User: The target is a bacterial DUF86 domain-containing protein: MRDYKLYLSDILESAKKILDYTKNITYDEFMLDSKTIDAVVRNLEIIGEAANKIPEKITALYPEIPWRSMIGMRNLLVHEYFGVSIKIIWETIKRDIPDLIKKIENINL

The starting nanobody, numbered sequentially along the chain: QVQLQESGGGLVQPGGSLRLSCAASGSVSRISGMGWYRQPPGKQREWVATIMNLDWTYYADSVKGRFAISRDNAKNTVYLQMNDLKPEDTAVYYCNAIDEDGQSWGQGTQVTVSS

Computed backbone of the complex, before any changes:
């Protein structure tokens, strides 16, 4: 049996990296920064991979956490056939990642 | 394999509204996201909107505030409510679905906005 708390820690760590990498930059600056975009994309993939490994009996205890959305984002990024809009990534950083961090920190790890 | 069927396209005047539907069938339990793309006449296919599960929604700047994407998981259907339609919204609209193995695409539905 894997300890799901390790996967939750992975999600939290990667989400915090995303915020750290993108603090104090604008959307226009982000669009031109391919290195930062690549780092954010990799961490979004890590988040979705870790969410996918958490057992349903655990995810059912925390329905407020967007488990399926995290998995969906990873699936989009690895399988995008027509390109992923940088706008999708940016809105996730600004709107959804801070909310995700808050929700995971409310779990007593 | 996932099959996608779009409906709801048609001819509408500027300022009008349409609601597109895309019903998914087949291996639908693994679908994690759905979205809409469009191909205007003589142009490349462009992204319109995406919904991850039921809650993470995203829009292209050209449609934000006018279009709304939603999903009914019980019916395995995604919707695109299109309001305040403009001639530049004229396109073939394609639904897509995303799972761990890749993407599936519908056949497209024509939307024409003409005065």
């Amino acid at each position: 049996m894997r300890d799901y708390k390790l996967y939750l820690s992975d999600i939290l760590e990667s989400a915090k990296k995303i915020l750290d990498y993108t603090k104090n930059i604008t959307y226009d600056e982000f669009m031109l920064d391919s290195k930062t975009i690549d780092a954010v994309v990799r961490n979004l993939e890590i988040i979705g991979e870790a969410a996918n490994k958490i057992p349903e009996k655990i995810t059912a205890l925390y329905p407020e956490i967007p488990w399926r959305s995290m998995i969906g984002m990873r699936n989009l990024l690895v399988h995008e056939y027509f390109g992923v809009s940088i706008k999708i990534i940016w809105e996730t950083i600004k709107r959804d990642i801070p909310d995700l961090i808050k929700k995971i920190e409310n779990i007593n790890l | 394999q996932v099959q996608l069927q779009e409906s709801g396209g048609g001819l509408v005047q500027p300022g009008g509204s349409l609601r597109l539907s895309c019903a998914a069938s087949g291996s639908v339990s693994r679908i994690s996201g759905m979205g809409w793309y469009r191909q205007p006449p003589g142009k490349q296919r462009e992204w319109v909107a995406t919904i991850m599960n039921l809650d993470w929604t995203y829009y292209a700047d050209s449609v934000k505030g006018r279009f709304a994407i939603s999903r009914d998981n019980a019916k395995n259907t995604v919707y695109l409510q299109m309001n305040d339609l403009k001639p530049e919204d004229t396109a073939v609209y394609y639904c897509n679905a995303i799972d761990e193995d890749g993407q599936s695409w519908g056949q497209g539905t024509q939307v024409t906005v003409s005065s």

All structures and binding outcomes here are computed from modeled complexes, not measured.

Does M52L weaken or strengthen binding to the target?

Expert: It is predicted to strengthen it, and becomes the baseline. In CDR2, leucine keeps methionine's backbone hydrogen bond to target S69 and its packing against S69, G72 and M73, giving up only L76. A less flexible hydrophobic side chain may settle more easily against this helix.

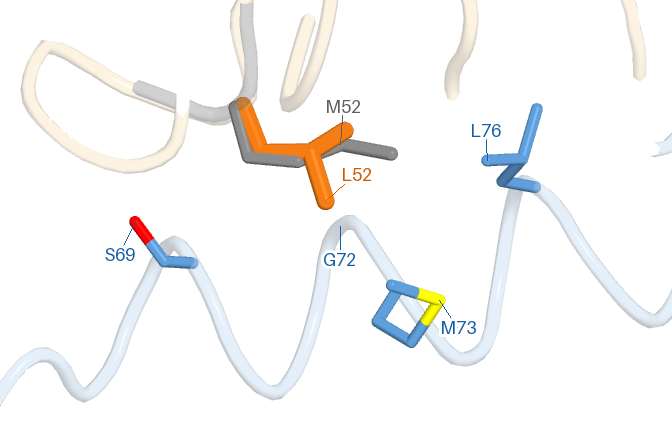
M52L beside target S69, G72, M73 and L76, with the old side chain gray, the new one orange and target residues blue. Each close-up shows one of several predicted models, with close polar atoms joined by dashes; a bond that most other predictions lack is treated as absent in the text.

User: Does Q103S leave binding unchanged?

Expert: Yes, predicted binding holds, and the baseline stays. This CDR3 position trades packing against target E80 for a hydrogen bond to it, apparently an even exchange.

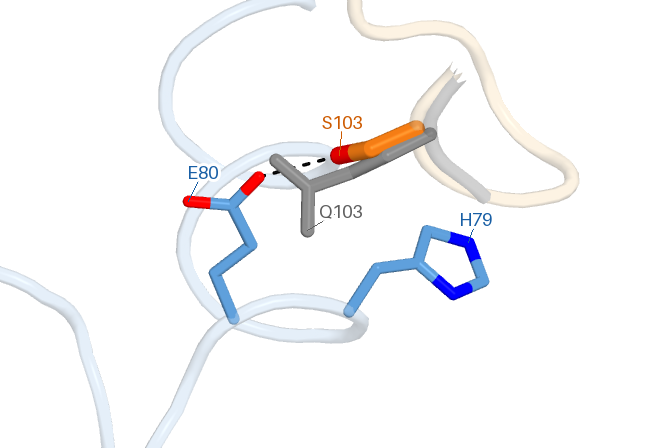
Q103S with target H79 and E80.

User: Is the Y58W/G102P mutant's binding stronger or weaker?

Expert: Weaker, in the prediction. In CDR2, tryptophan adds packing against target M73 but loses tyrosine's hydrogen bond to D96, and binder W56 stops packing against target T92. In CDR3, proline reaches target Y81. Either the larger ring or the stiffened loop could be responsible.

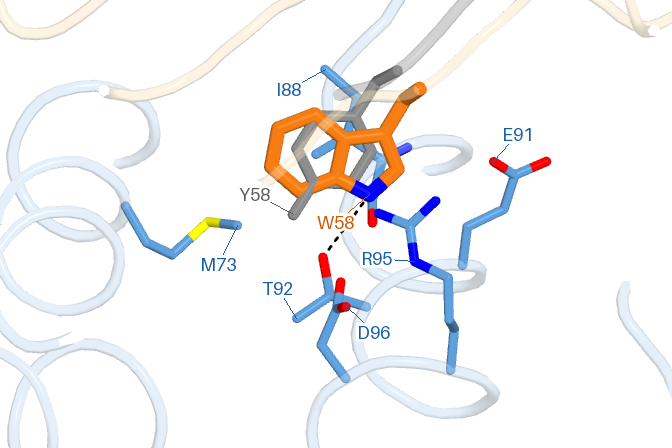
Y58W with target M73, I88, E91, T92 and D96.

User: What does N53G/D99T do to complex formation?

Expert: Complex formation is predicted to be strongly favored, and this mutant becomes the baseline. Glycine gives up asparagine's packing against target R68, while position 99 in CDR3 only grazes the target before and after.

Elsewhere, binder S32 gains packing against target I71, the W56 backbone bonds to target S69, and binder N73 bonds to target R68, although binder D55 and Y58 each lose a hydrogen bond. Removing a side chain may let CDR2 seat better, but the two changes cannot be credited separately.

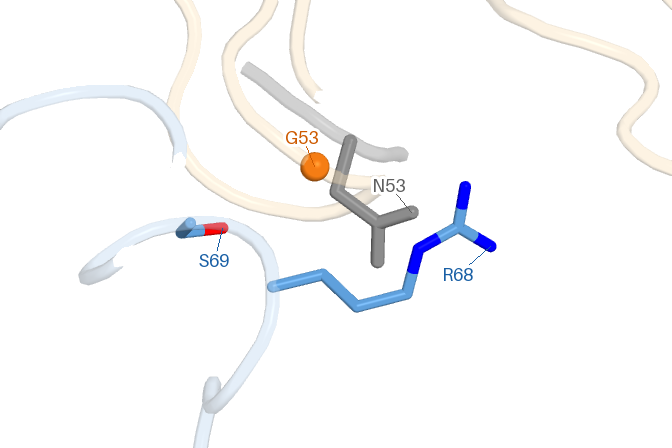
N53G with target R68 and S69.

User: Does L52I/D101Y make the binder stickier?

Expert: No, it is predicted to be less sticky. Isoleucine keeps leucine's contacts and adds target L76, while position 101 in CDR3 stays marginal. However, binder S32 loses target I71, and binder I98 loses target N75. Isoleucine's branching near the backbone might shift the fit, though D101Y could also contribute.

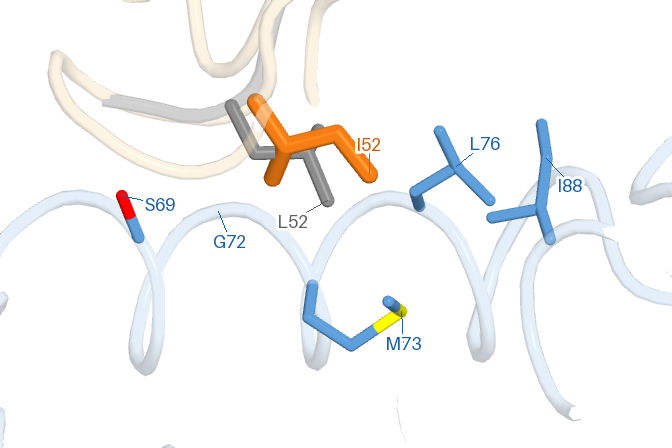
L52I with target S69, G72, M73 and L76.

User: Would I98D make the binder better?

Expert: Probably not; predicted binding is much worse. Isoleucine in CDR3 packs against target N75 and L76, whereas aspartate hardly reaches them. A short, charged side chain is costly to take out of water and probably a poor cover for the target's leucine.

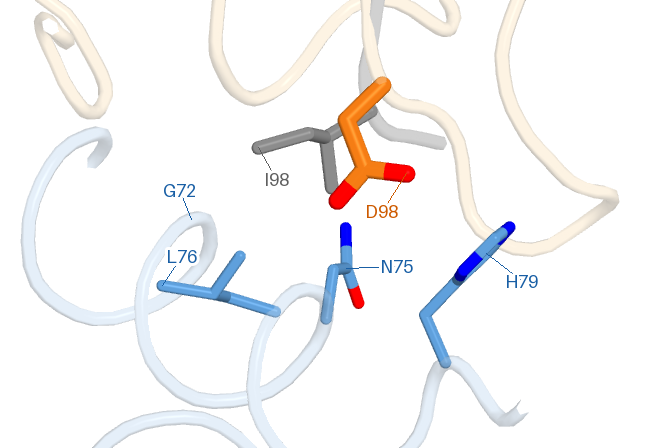
I98D with target N75, L76 and H79.

User: Does G53S/Y58W weaken or strengthen binding?

Expert: It weakens predicted binding sharply. Serine bonds to target S69, and tryptophan adds packing against target M73 and a bond to the I88 backbone. Yet binder L52 loses its backbone bond to S69, and binder S32 and D55 lose their packing. The new contacts may come at the expense of the loop's fit, with either change a suspect.

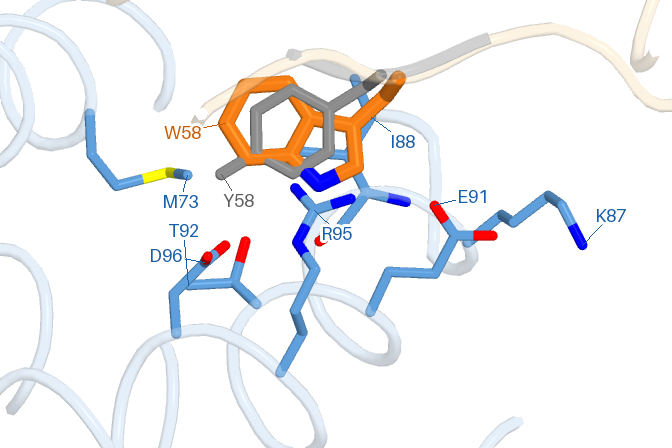
Y58W with target M73, I88, E91 and T92.

User: Does D55R/Y58P leave binding unchanged?

Expert: Yes, predicted binding is about the same, so the baseline stays. In CDR2, arginine reaches beyond target P66 to bond with the backbone of P63 and E64, but approaches the like-charged K103. Proline loses tyrosine's bond to target T92 while still packing against I88 and E91. That bond therefore seems dispensable, at least alongside D55R.

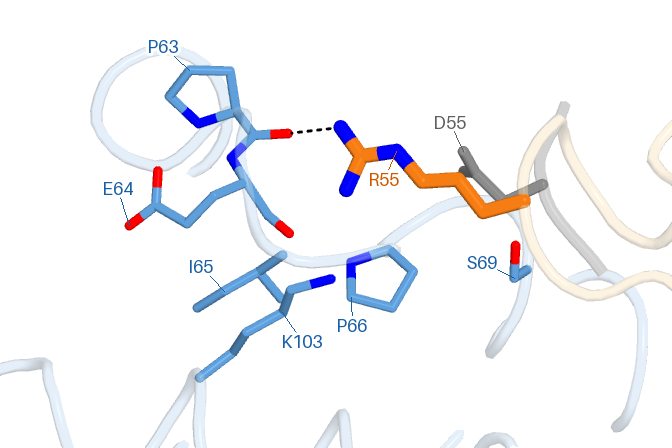
D55R with target P63, E64, P66 and K103.

User: Which word fits I98Y/E100N, stronger or weaker?

Expert: Weaker, as modeled. Asparagine keeps position 100's backbone bond to target H79 and adds a bond to N75, but tyrosine at 98 makes no lasting contact. Losing isoleucine's packing against target N75 and L76 is the likelier cause, as it would also explain I98D.

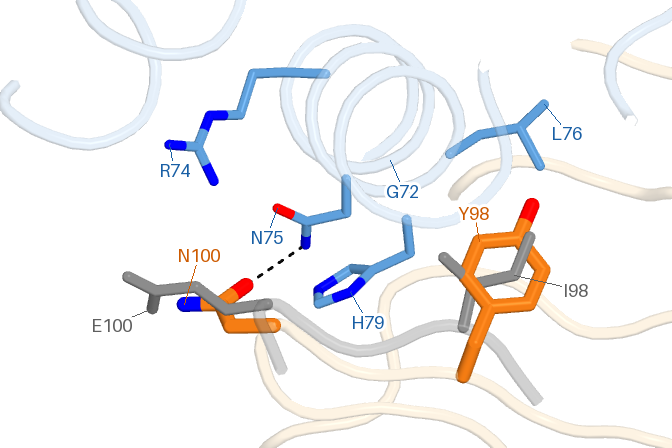
I98Y/E100N with target N75, L76 and H79.

User: How does G53E affect complex formation?

Expert: Complex formation is predicted to be strongly disfavored. Like glycine, glutamate only brushes target R68 and S69, forming no salt bridge. Binder L52 loses its backbone bond to S69, and binder S32 and D55 lose their packing, just as in G53S/Y58W. This single change suggests that the loop needs glycine's small size or backbone freedom.

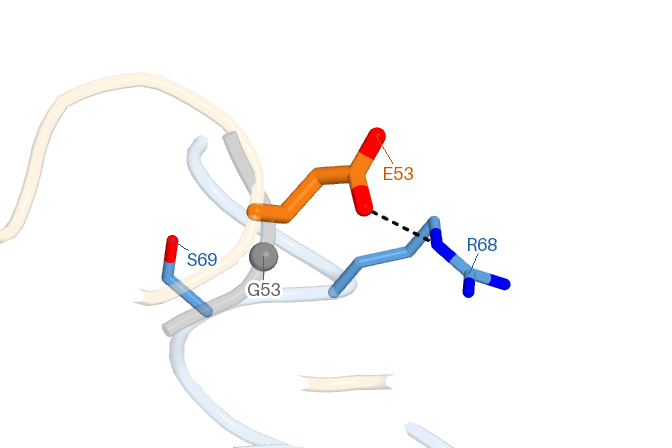
G53E with target R68 and S69.

User: Does S32D make the binder stickier?

Expert: No, it is predicted to be about equally sticky, and is not kept. In CDR1, aspartate packs against target I71 and bonds to N75 just as serine does, so either small polar residue seems adequate.

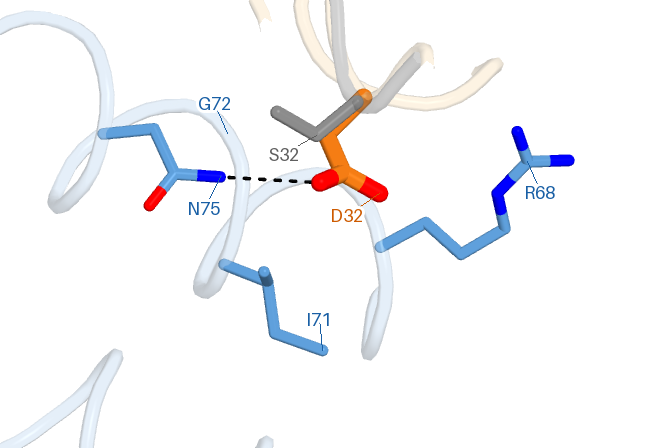
S32D with target I71 and N75.

User: Would D55R alone make the binder better?

Expert: Probably not; predicted binding looks unchanged, and the baseline stands. Arginine exchanges packing against target P66 for E64 and again bonds to the backbone of P63 and E64. Repulsion from target K103 may offset those bonds.

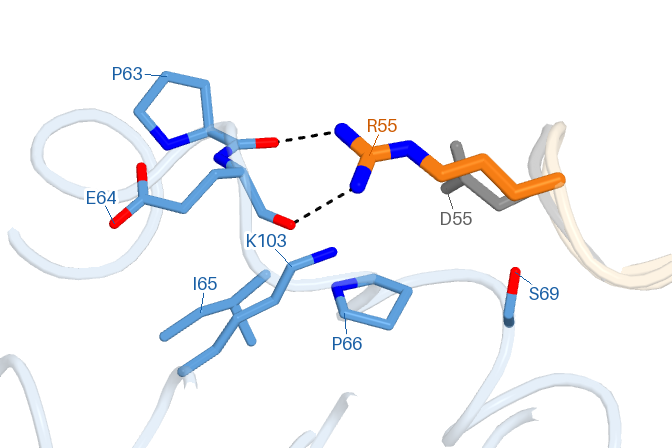
D55R with target P63, E64, P66 and K103.

User: Does S32D/L52I weaken or strengthen binding?

Expert: It is predicted to weaken it. Aspartate moves from target I71 toward G72 and L76, and isoleucine trades packing against S69 for L76. In CDR3, binder I98 loses target N75, and E100 loses its bond to target H79. Since S32D alone is neutral and both L52I mutants fall behind, isoleucine is the likelier cause.

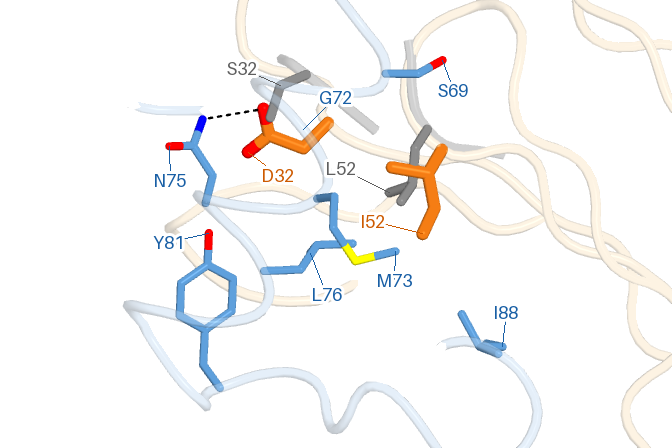
S32D/L52I with target S69, G72, M73, N75 and L76.

User: Does L52D/G102A leave binding unchanged?

Expert: No, predicted binding drops steeply, and the complex cannot be modeled reliably enough to read new contacts. Leucine packs against target G72 and M73, where a buried charge should be costly. G102 hardly meets the target, though alanine's effect on CDR3 cannot be excluded.

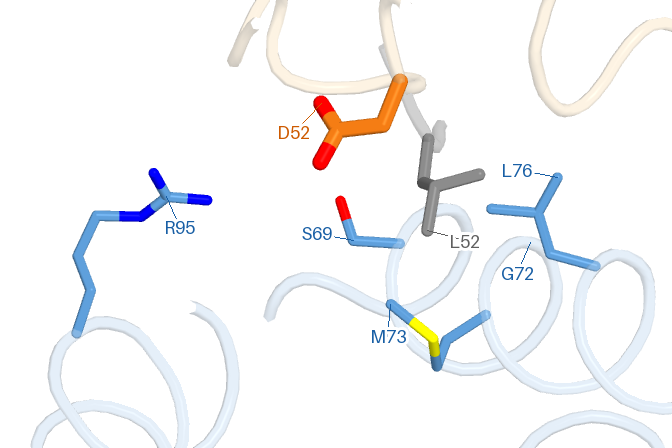
L52D with target S69, G72, M73 and L76.

User: Is Y58D/D101E stronger or weaker?

Expert: Much weaker, by prediction. Aspartate forms a salt bridge with target R95, but loses tyrosine's packing against I88 and its bond to T92, and sits near the like-charged D96. Position 101 still only skims target H79. Lost hydrophobic cover and charge repulsion plausibly outweigh the bridge.

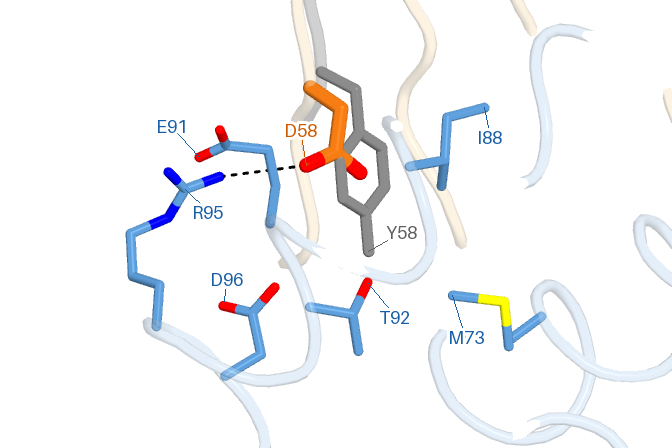
Y58D with target I88, E91, T92, R95 and D96.

User: What does D101E alone do to complex formation?

Expert: It is predicted to leave complex formation unaffected, so the baseline stays. Both acidic side chains make only glancing contact with target H79. This points to Y58D as the main problem in the previous mutant.

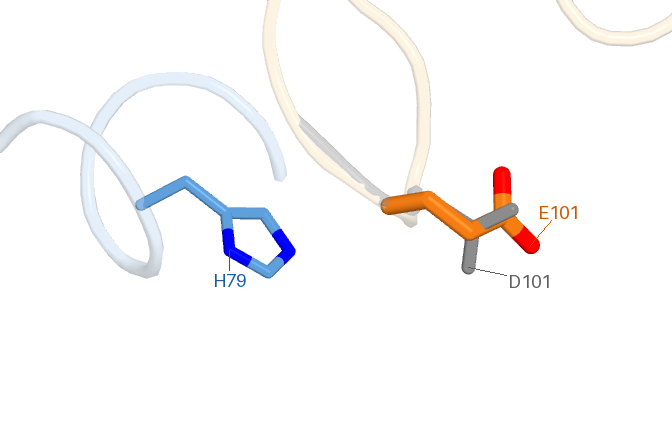
D101E with target H79.

User: Does G53Q/E100Y make the binder stickier?

Expert: No, it is predicted to be far less sticky. Glutamine packs against target R68 and bonds through its backbone to S69, while tyrosine adds packing against target R74 and N75 and bonds to R74. But binder L52 and W56 both lose their backbone bonds to S69. That resembles the other replacements of G53, although E100Y is not tested alone.

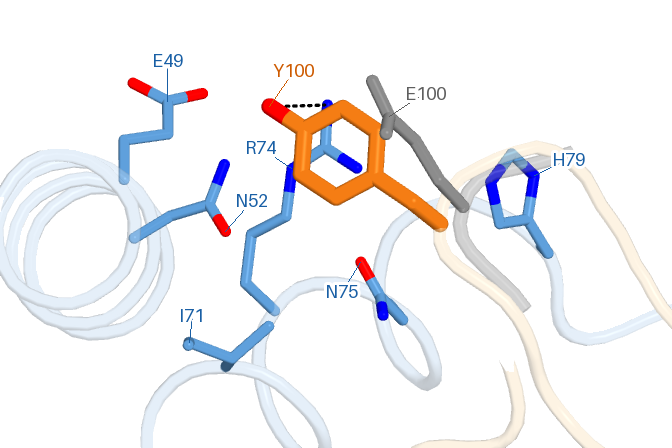
E100Y with target R74, N75 and H79.

User: Which design is best overall?

Expert: M52L/N53G/D99T, which has a confidently modeled interface and is predicted to bind far better than the starting nanobody: QVQLQESGGGLVQPGGSLRLSCAASGSVSRISGMGWYRQPPGKQREWVATILGLDWTYYADSVKGRFAISRDNAKNTVYLQMNDLKPEDTAVYYCNAITEDGQSWGQGTQVTVSS

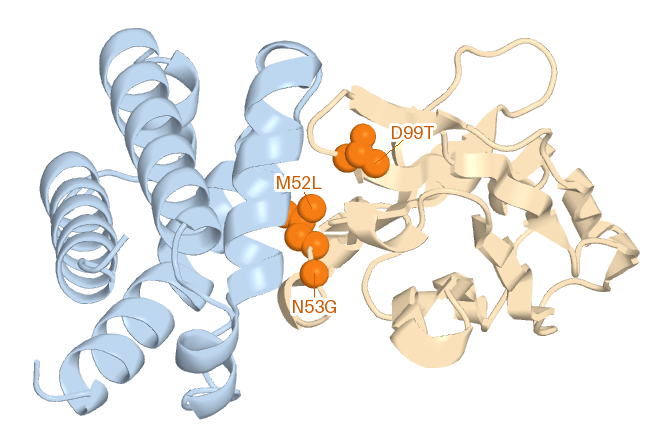
The final complex, with the target pale blue, the binder pale orange and side chains that differ from the start as orange spheres.

User: What does this target want from a binder?

Expert: The predictions favor CDR2 fitted closely against the target's helices. That means leucine at 52 against target G72 and M73, glycine at 53, and backbone bonds from binder L52 and W56 to target S69. Position 58 appears to need an uncharged side chain covering target I88 and E91: tyrosine serves, and proline is tolerated alongside D55R. In CDR3, isoleucine at 98 is favored against target N75 and L76, while CDR1 accepts serine or aspartate at 32.

Binder W56 also packs broadly across target P66, S69, M70, T92 and D96, and framework D61 and K64 form salt bridges with target K87 and E91. None of these three binder positions is varied, so their importance is inferred from contacts alone. Positions 55, 101 and 103 tolerate the single changes tried.

The predictions argue against side chains at 53, aspartate at the packing positions 52, 58 and 98, and probably isoleucine at 52, tryptophan at 58 and tyrosine at 98. They favor preserving the existing fit over adding contacts that disturb it.